The target is a response regulator receiver domain-containing protein from Terriglobus.

Target sequence: MTRQRILIAEDYVRLAEAFRKLLEPEFEVLGIVSDGRTLLREAMLLRPDLITLDLSMPSFEVNEARRQLAEFAPHTKLLIVTMNEDPEIAASALSGWAHGYVLKKSASSELVHAVREVLAGRQYMTPRLVR

Starting nanobody, numbered sequentially along its chain: EVQLVESGGGVVQPGGSLRLSCVASRITIRDRMMAWYRQTPGNQRDWLATIFDDGIAGYADSVKGRFTVSRDNAKNTVYLQMNSLRPEDTALYYCRDLDDGYWGQGTLVTVSS

The two are predicted to dock like this:
Amino acid sequence: MTRQRILIAEDYVRLAEAFRKLLEPEFEVLGIVSDGRTLLREAMLLRPDLITLDLSMPSFEVNEARRQLAEFAPHTKLLIVTMNEDPEIAASALSGWAHGYVLKKSASSELVHAVREVLAGRQYMTPRLVR
Amino acid sequence: EVQLVESGGGVVQPGGSLRLSCVASRITIRDRMMAWYRQTPGNQRDWLATIFDDGIAGYADSVKGRFTVSRDNAKNTVYLQMNSLRPEDTALYYCRDLDDGYWGQGTLVTVSS
């Protein structure tokens, strides 16, 4: 049985490990990366099916990495996991470059479901951000 | 002014090899991500390979196993070794600094019988 392969991009170690524990029962967690340079390198080498992406990592490096990922790994899904609750930011990301948007405070209950939806080809947004 | 100067392009038969060089000036490549792209007429530039500051490299599927990117920080130079060349590899090849987005002017590779 081939499990879908997830890379976690989160610089807060305790949270990253919590995400790993939530996802590991169903998915292969390839690793945890904590900055945009390392994210790009590991995504290129490992070719994950999905990246969980924390927008609160240093934004300049992460922004560049997402643009480069779009160029050479267009099949990798991007699921944003963030503290930013602004619905316009969520809508902008989902219209342009991301496939899902989950609030960190909802992650314990939503993350696994969100990953399933995005890997199935659907878009996911934390319900209270939907307008 | 920052310059990236590609060289080593030329005409080669299918199955042949070429080595491209990209020499940087007015920047030091030591701590930078460097990449190779190519462009055919009427198309966007296609990413081929990236080499990170620590020497780890990634490749597009179309060139993986045939092309090798490398760096020589002492010479401020990035290389692209191209083996088993095919007619569809005919293109203008560009070096790029991914940290600041600088482009070279390109070097032409033609693969024909």

All the structures and binding outcomes here come from prediction, and none has been measured.

Assume T50K+D99S is introduced into the starting nanobody, which serves as the reference. Is binding to the target predicted to drop?

Result: Yes, it is predicted to drop sharply. In the reference, the binder's Thr50 in CDR2 rests against target Met44, and its Asp99 in CDR3 forms a salt bridge with target Arg37. The variant puts a long, charged side chain beside the methionine and removes the arginine's acidic partner in CDR3, and it cannot be placed reliably on the target. Either mutation could be responsible, and neither is kept.

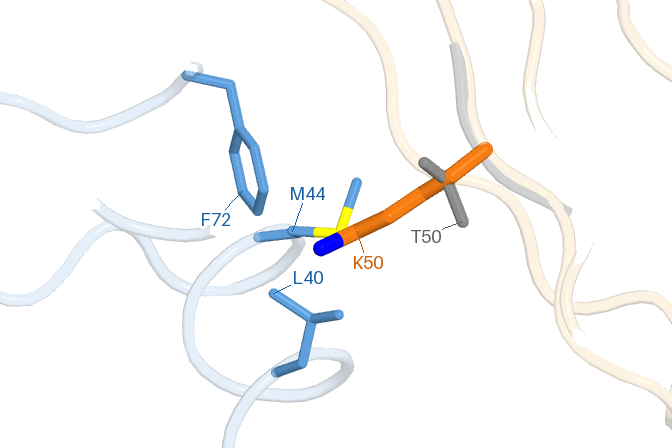
T50K is overlaid on the reference pose, with the old side chain in gray, the new one in orange and target Leu40, Met44 and Phe72 in blue. Throughout, dashed lines are the polar contacts of just the one model drawn; the text goes by what most predictions agree on, which may be fewer bonds.

How is D99Y expected to change binding to the target?

Result: It severely erodes predicted binding. Tyrosine can stack against arginine, but it lacks the negative charge with which the binder's Asp99 pairs with target Arg37. No dependable binding mode emerges, perhaps because of the lost charge or the added bulk. The reference stands.

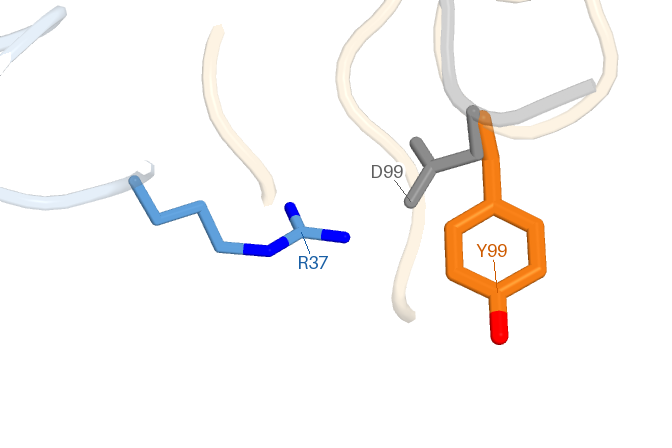
D99Y is shown near target Arg37, with the variant overlaid on the reference pose.

Is the nanobody predicted to bind better with R30G+D100G?

Result: No, about the same. Neither Arg30 in CDR1 nor Asp100 in CDR3 keeps a consistent contact with the target, and nor do the glycines replacing them. These charged side chains appear to contribute little to the interface, and the mutations are not carried forward.

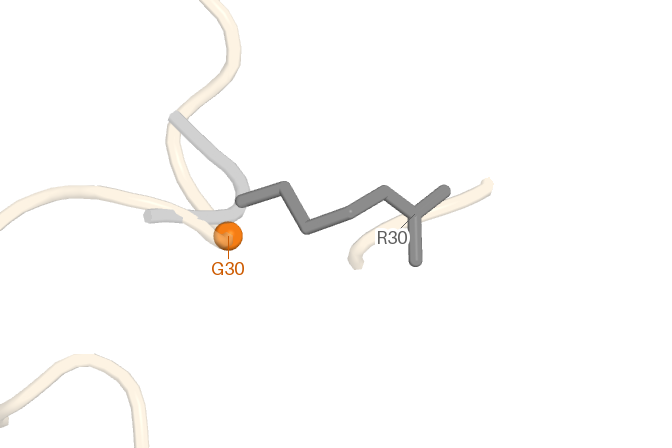
R30G is shown with the reference overlaid on the variant's pose and no target residue near enough to draw.

Could D54E+I56S raise the binder's affinity for the target?

Result: No, predicted binding stays about level. In CDR2, Glu54 is one methylene longer than Asp54 but preserves the salt bridge to target Arg41. The binder's Ile56 lies against target Arg41 and Leu45, whereas the small, polar Ser56 only grazes them. This suggests that some packing at position 56 can be spared, at least alongside Glu54. The reference is unchanged.

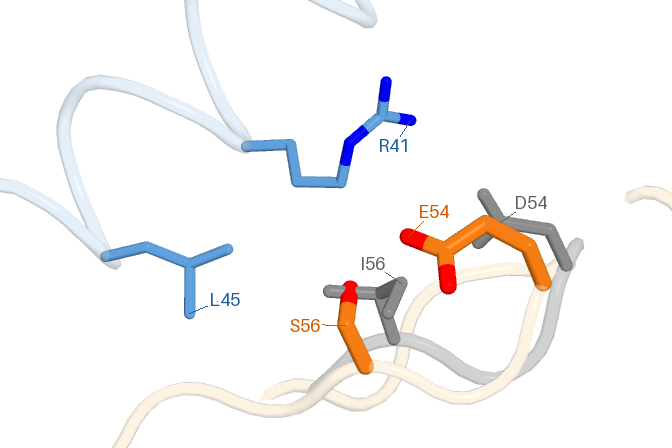
D54E+I56S is shown with target Arg41 and Leu45.

Suppose the binder carries T50Y+F52M. Does predicted binding fall?

Result: Yes, it falls steeply, and the variant is set aside. The reference's Thr50 and Phe52 both press on target Met44, and Phe52 also lies against target Arg41. With a large ring at position 50 and a flexible chain at 52, the variant finds no convincing fit. Crowding by the tyrosine and loss of the flat phenyl surface are both plausible causes.

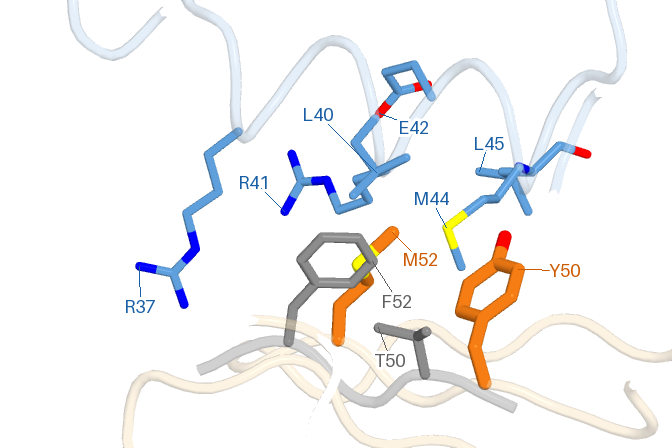
T50Y+F52M is shown with target Arg37, Leu40, Arg41, Glu42, Met44 and Leu45.

What does D99S alone do to predicted binding?

Result: It weakens it greatly. Serine is small and polar but cannot reproduce the salt bridge from the binder's Asp99 to target Arg37, and the modelled complex becomes unreliable. Bulk is an unlikely explanation here, which points to the missing charge. D99S would also suffice to explain the loss with T50K+D99S, leaving the effect of Lys50 unknown. Asp99 stays.

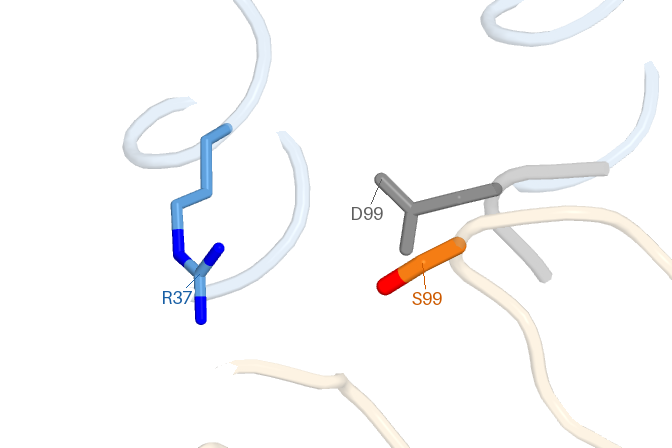
D99S is shown with target Arg37.

Does the binder hold the target better in the prediction with D99L?

Result: No, far worse. Leucine branches much as aspartate does, but it offers target Arg37 hydrocarbon in place of a carboxylate. The variant has no trustworthy position on the target, so a similar shape does not seem to be enough. The mutation is discarded.

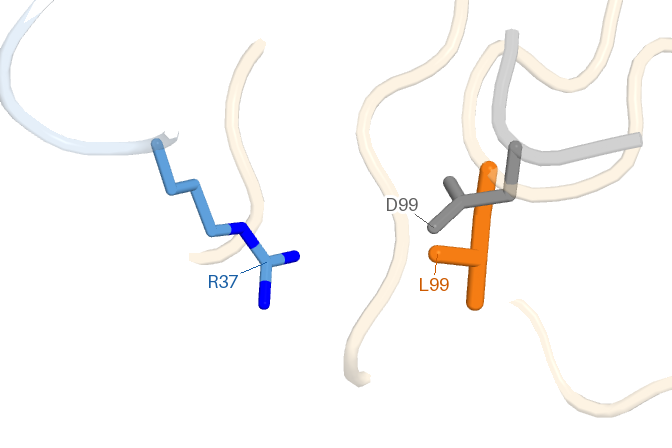
D99L is shown with target Arg37.

Could D100S strengthen binding to the target?

Result: No, binding is expected to stay roughly level. Binder position 100 makes no lasting contact with the target as either aspartate or serine. The same substitution is very costly next door at position 99, which suggests that the placement of the charge matters more than the loop's net charge. The reference is retained.

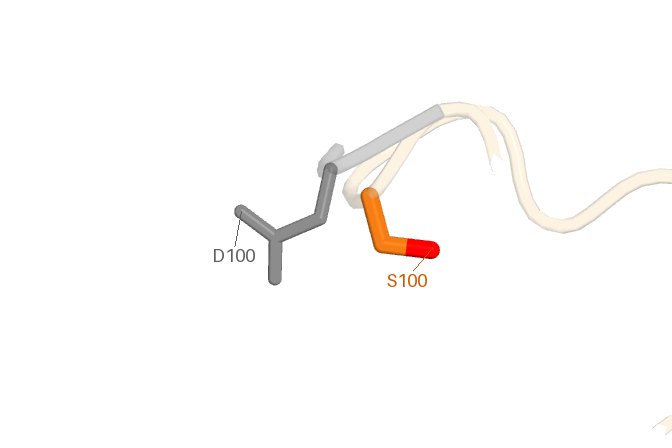
D100S is shown with no target residue close enough to draw.

Assume D99A is introduced. Is binding predicted to weaken?

Result: Yes, by a wide margin. Alanine trims the binder's side chain to a methyl group, removing the carboxylate that pairs with target Arg37, and no clear bound arrangement is found. Small, polar, hydrophobic and aromatic replacements all fare badly, so the lost salt bridge is the likeliest common cause. Asp99 remains.

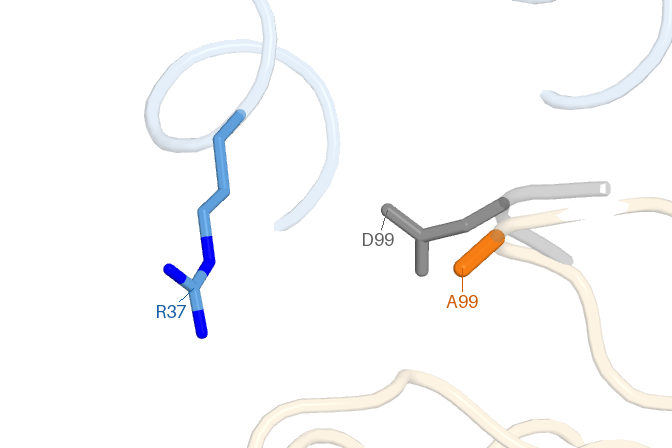
D99A is shown with target Arg37.

How does R30S change computed binding?

Result: It leaves it about as it is. Like the arginine it replaces, the binder's Ser30 has no persistent partner on the target. This agrees with the variant containing Gly30 and suggests a tolerant position. The mutation is not adopted.

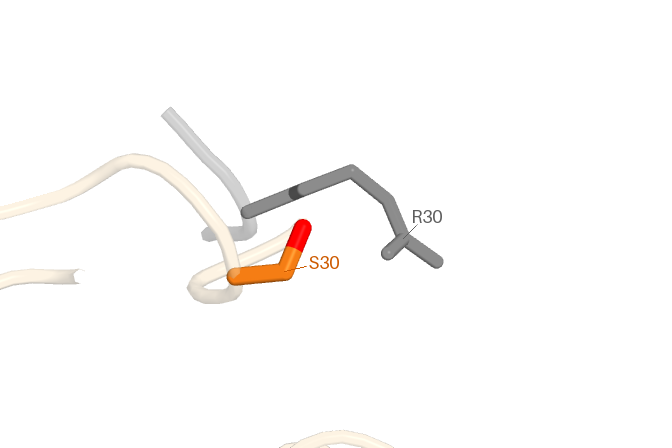
R30S is shown with no target residue within drawing range.

Is the nanobody expected to bind better with T50M?

Result: No, worse. Methionine might seem a good hydrophobic partner for target Met44, which the binder's Thr50 already touches, yet the variant's placement becomes uncertain. One reading is that this spot fits a short, branched side chain and has too little room for a longer one. Thr50 is kept.

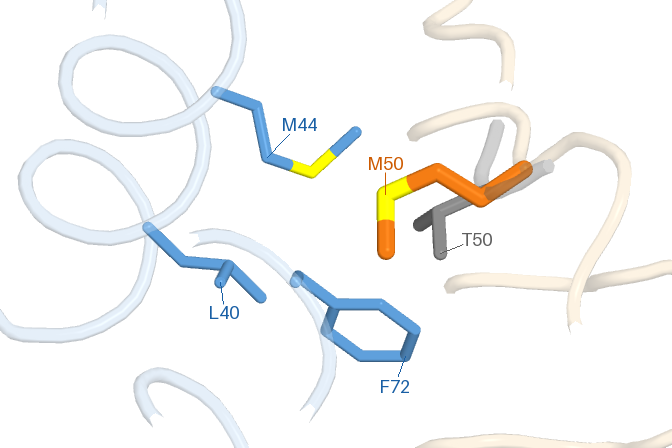
T50M is shown with target Leu40, Met44 and Phe72.

Could T50F+F52Y boost affinity for the target?

Result: No, predicted affinity is greatly reduced. Both mutations enlarge binder side chains that meet target Met44 in the reference, and Tyr52 adds a hydroxyl to the ring lying against target Arg41. The variant yields no reliable complex. Crowding at position 50 would agree with T50M, but the hydroxyl may also cost something. Neither mutation goes forward.

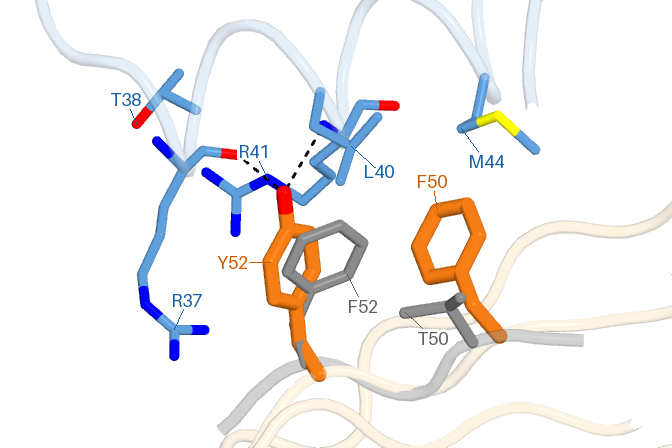
T50F+F52Y is shown with target Arg37, Thr38, Leu40, Arg41 and Met44.

Suppose R32H+D99N is introduced. Is binding predicted to drop?

Result: Yes, it drops heavily. In the reference, Arg32 in CDR1 only brushes target Arg37, while Asp99 pairs with its charge. Asparagine keeps aspartate's size and can form hydrogen bonds, but it is neutral, and the variant does not settle convincingly on the target. This fits a need for charge at position 99, although an effect of His32 cannot be excluded. The reference stands.

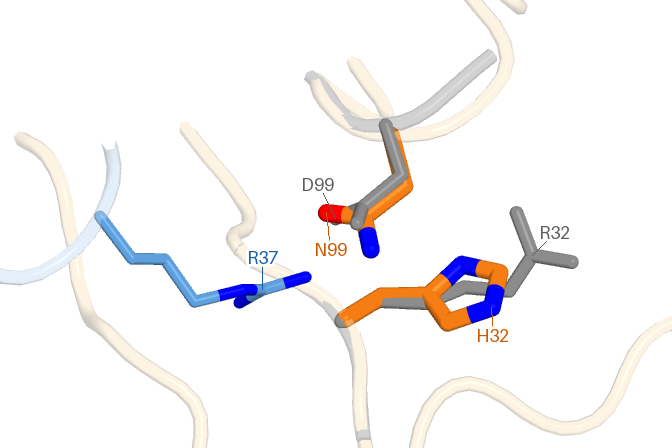
R32H+D99N is shown near target Arg37, with the variant overlaid on the reference pose.

How does F52V+I56F affect modelled binding?

Result: It erodes it. In the reference, the binder's Phe52 covers target Arg41 and Met44, and its Ile56 meets target Arg41 and Leu45. The variant removes a ring at 52 and adds one at 56, and its binding mode is left in doubt. Valine may be too short, or the new phenylalanine too bulky. Both mutations are dropped.

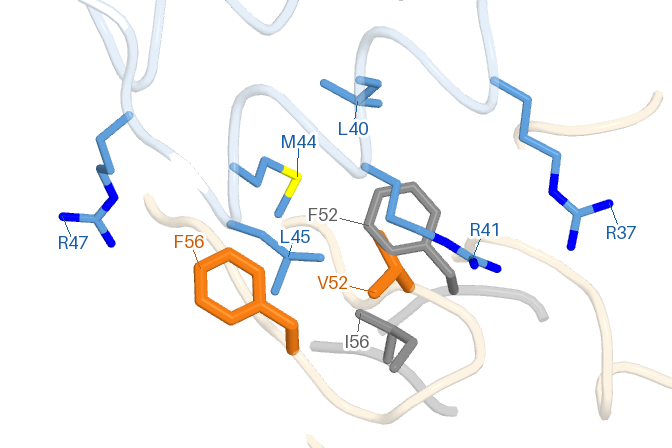
F52V+I56F is shown with target Arg37, Leu40, Arg41, Met44, Leu45 and Arg47.

Does F52Y+L98Y give better predicted binding?

Result: No, much worse. The reference's Leu98 in CDR3 only skims target Glu64 and Gln68, while its Phe52 sits against target Arg41 and Met44. With tyrosine at both positions, no credible fit is found. Both variants containing Tyr52 fare badly, perhaps because its hydroxyl is hard to bury, but neither isolates that mutation. The reference is unchanged.

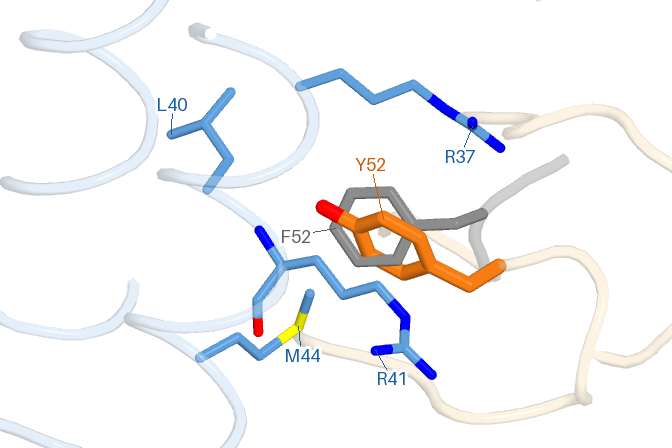
F52Y is shown with target Arg37, Leu40, Arg41 and Met44.

Could G58A increase the binder's affinity for the target?

Result: Yes, it is predicted to improve binding. Gly58 in CDR2 hardly reaches target Met44, whereas the methyl group of Ala58 nestles against it. The binder's Phe52 also gains a contact with target Leu45. The methyl probably fills a small gap over this hydrophobic stretch of helix, and alanine may also steady the backbone. This variant becomes the reference.

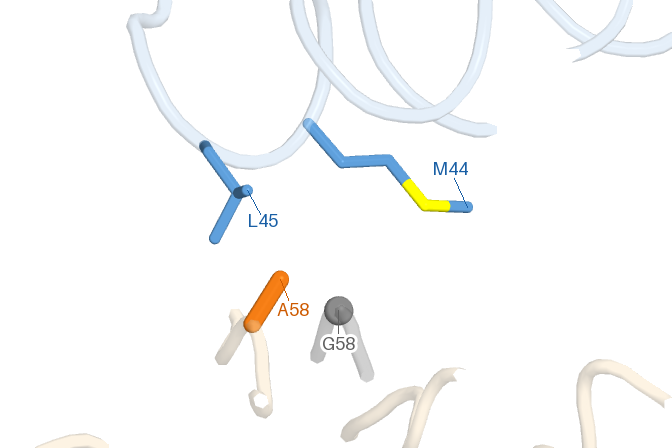
G58A is shown with target Met44 and Leu45.

Assume M33W+D100E is added to the reference carrying G58A. Is binding predicted to drop?

Result: No, it is predicted to rise substantially. Met33 in CDR1 leans only on target Arg37, but Trp33 spreads across target Arg37, Leu40, Arg41 and Met44. A broad indole ring suits this surface, since it can lie against arginine side chains while covering hydrophobic ones. The gain comes even though target Arg37 loses its backbone hydrogen bond with the binder's Asp31 and its salt bridge with the binder's Asp53. Glu100, like Asp100, has no stable contact with the target, so Trp33 is the likelier source of the gain, though no variant tests it alone. Both mutations are kept.

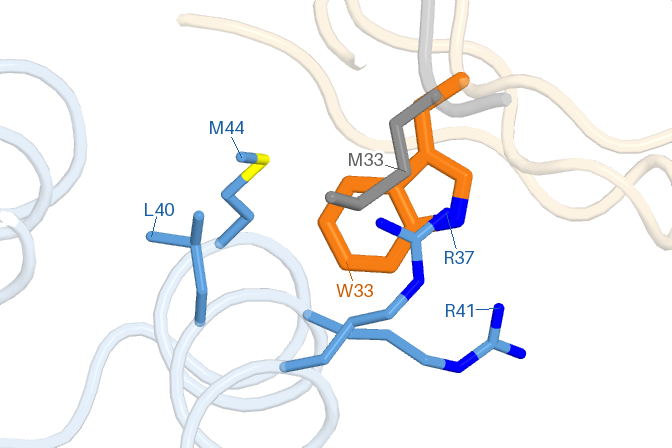
M33W is shown with target Arg37, Leu40, Arg41 and Met44.

The best design overall is M33W+G58A+D100E. It is predicted to bind far better than the starting nanobody, with moderate confidence in the modelled interface.

Final sequence: EVQLVESGGGVVQPGGSLRLSCVASRITIRDRWMAWYRQTPGNQRDWLATIFDDGIAAYADSVKGRFTVSRDNAKNTVYLQMNSLRPEDTALYYCRDLDEGYWGQGTLVTVSS

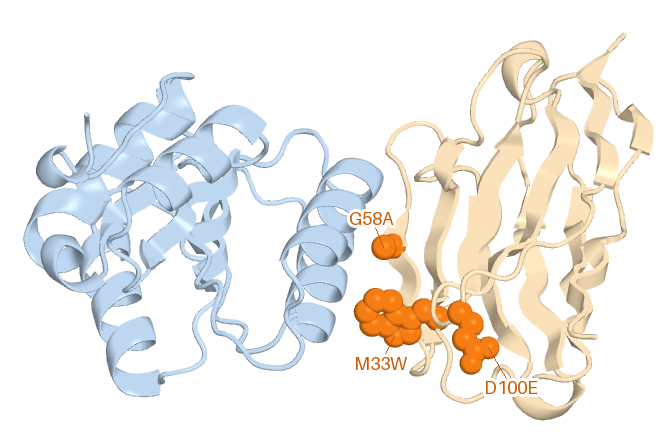
The whole final complex is shown with the target in pale blue, the binder in pale orange and the side chains of M33W+G58A+D100E as orange spheres.

The predictions favor a binder that covers the target's helical patch of Leu40, Met44 and Leu45 with closely fitting side chains and meets the nearby arginines with acids. In the best design, that means a broad aromatic residue at binder position 33, a compact threonine at 50, phenylalanine at 52 and a small alanine at 58, all touching target Met44. The binder's Ile56 adds packing against target Leu45 but appears less essential.

The clearest charge preference is for the binder's Asp99 opposite target Arg37. Binder position 54 reaches target Arg41 with either aspartate or glutamate. The remaining modelled contacts are not tested individually: binder Asp61 pairs with target Arg47, binder Tyr37 and Arg96 form a hydrogen bond and a salt bridge, respectively, with target Glu71, and binder Trp47 and Leu98 lie against target Phe72.

On the binder, the predictions argue against neutral residues at position 99 and long or bulky ones at 50. Replacing Phe52 also looks risky, although that evidence comes only from paired mutations. Positions 30 and 100 appear to tolerate change but offer little, so the predictions favor adding well-fitted surface around target Met44 while preserving the salt bridge from the binder's Asp99.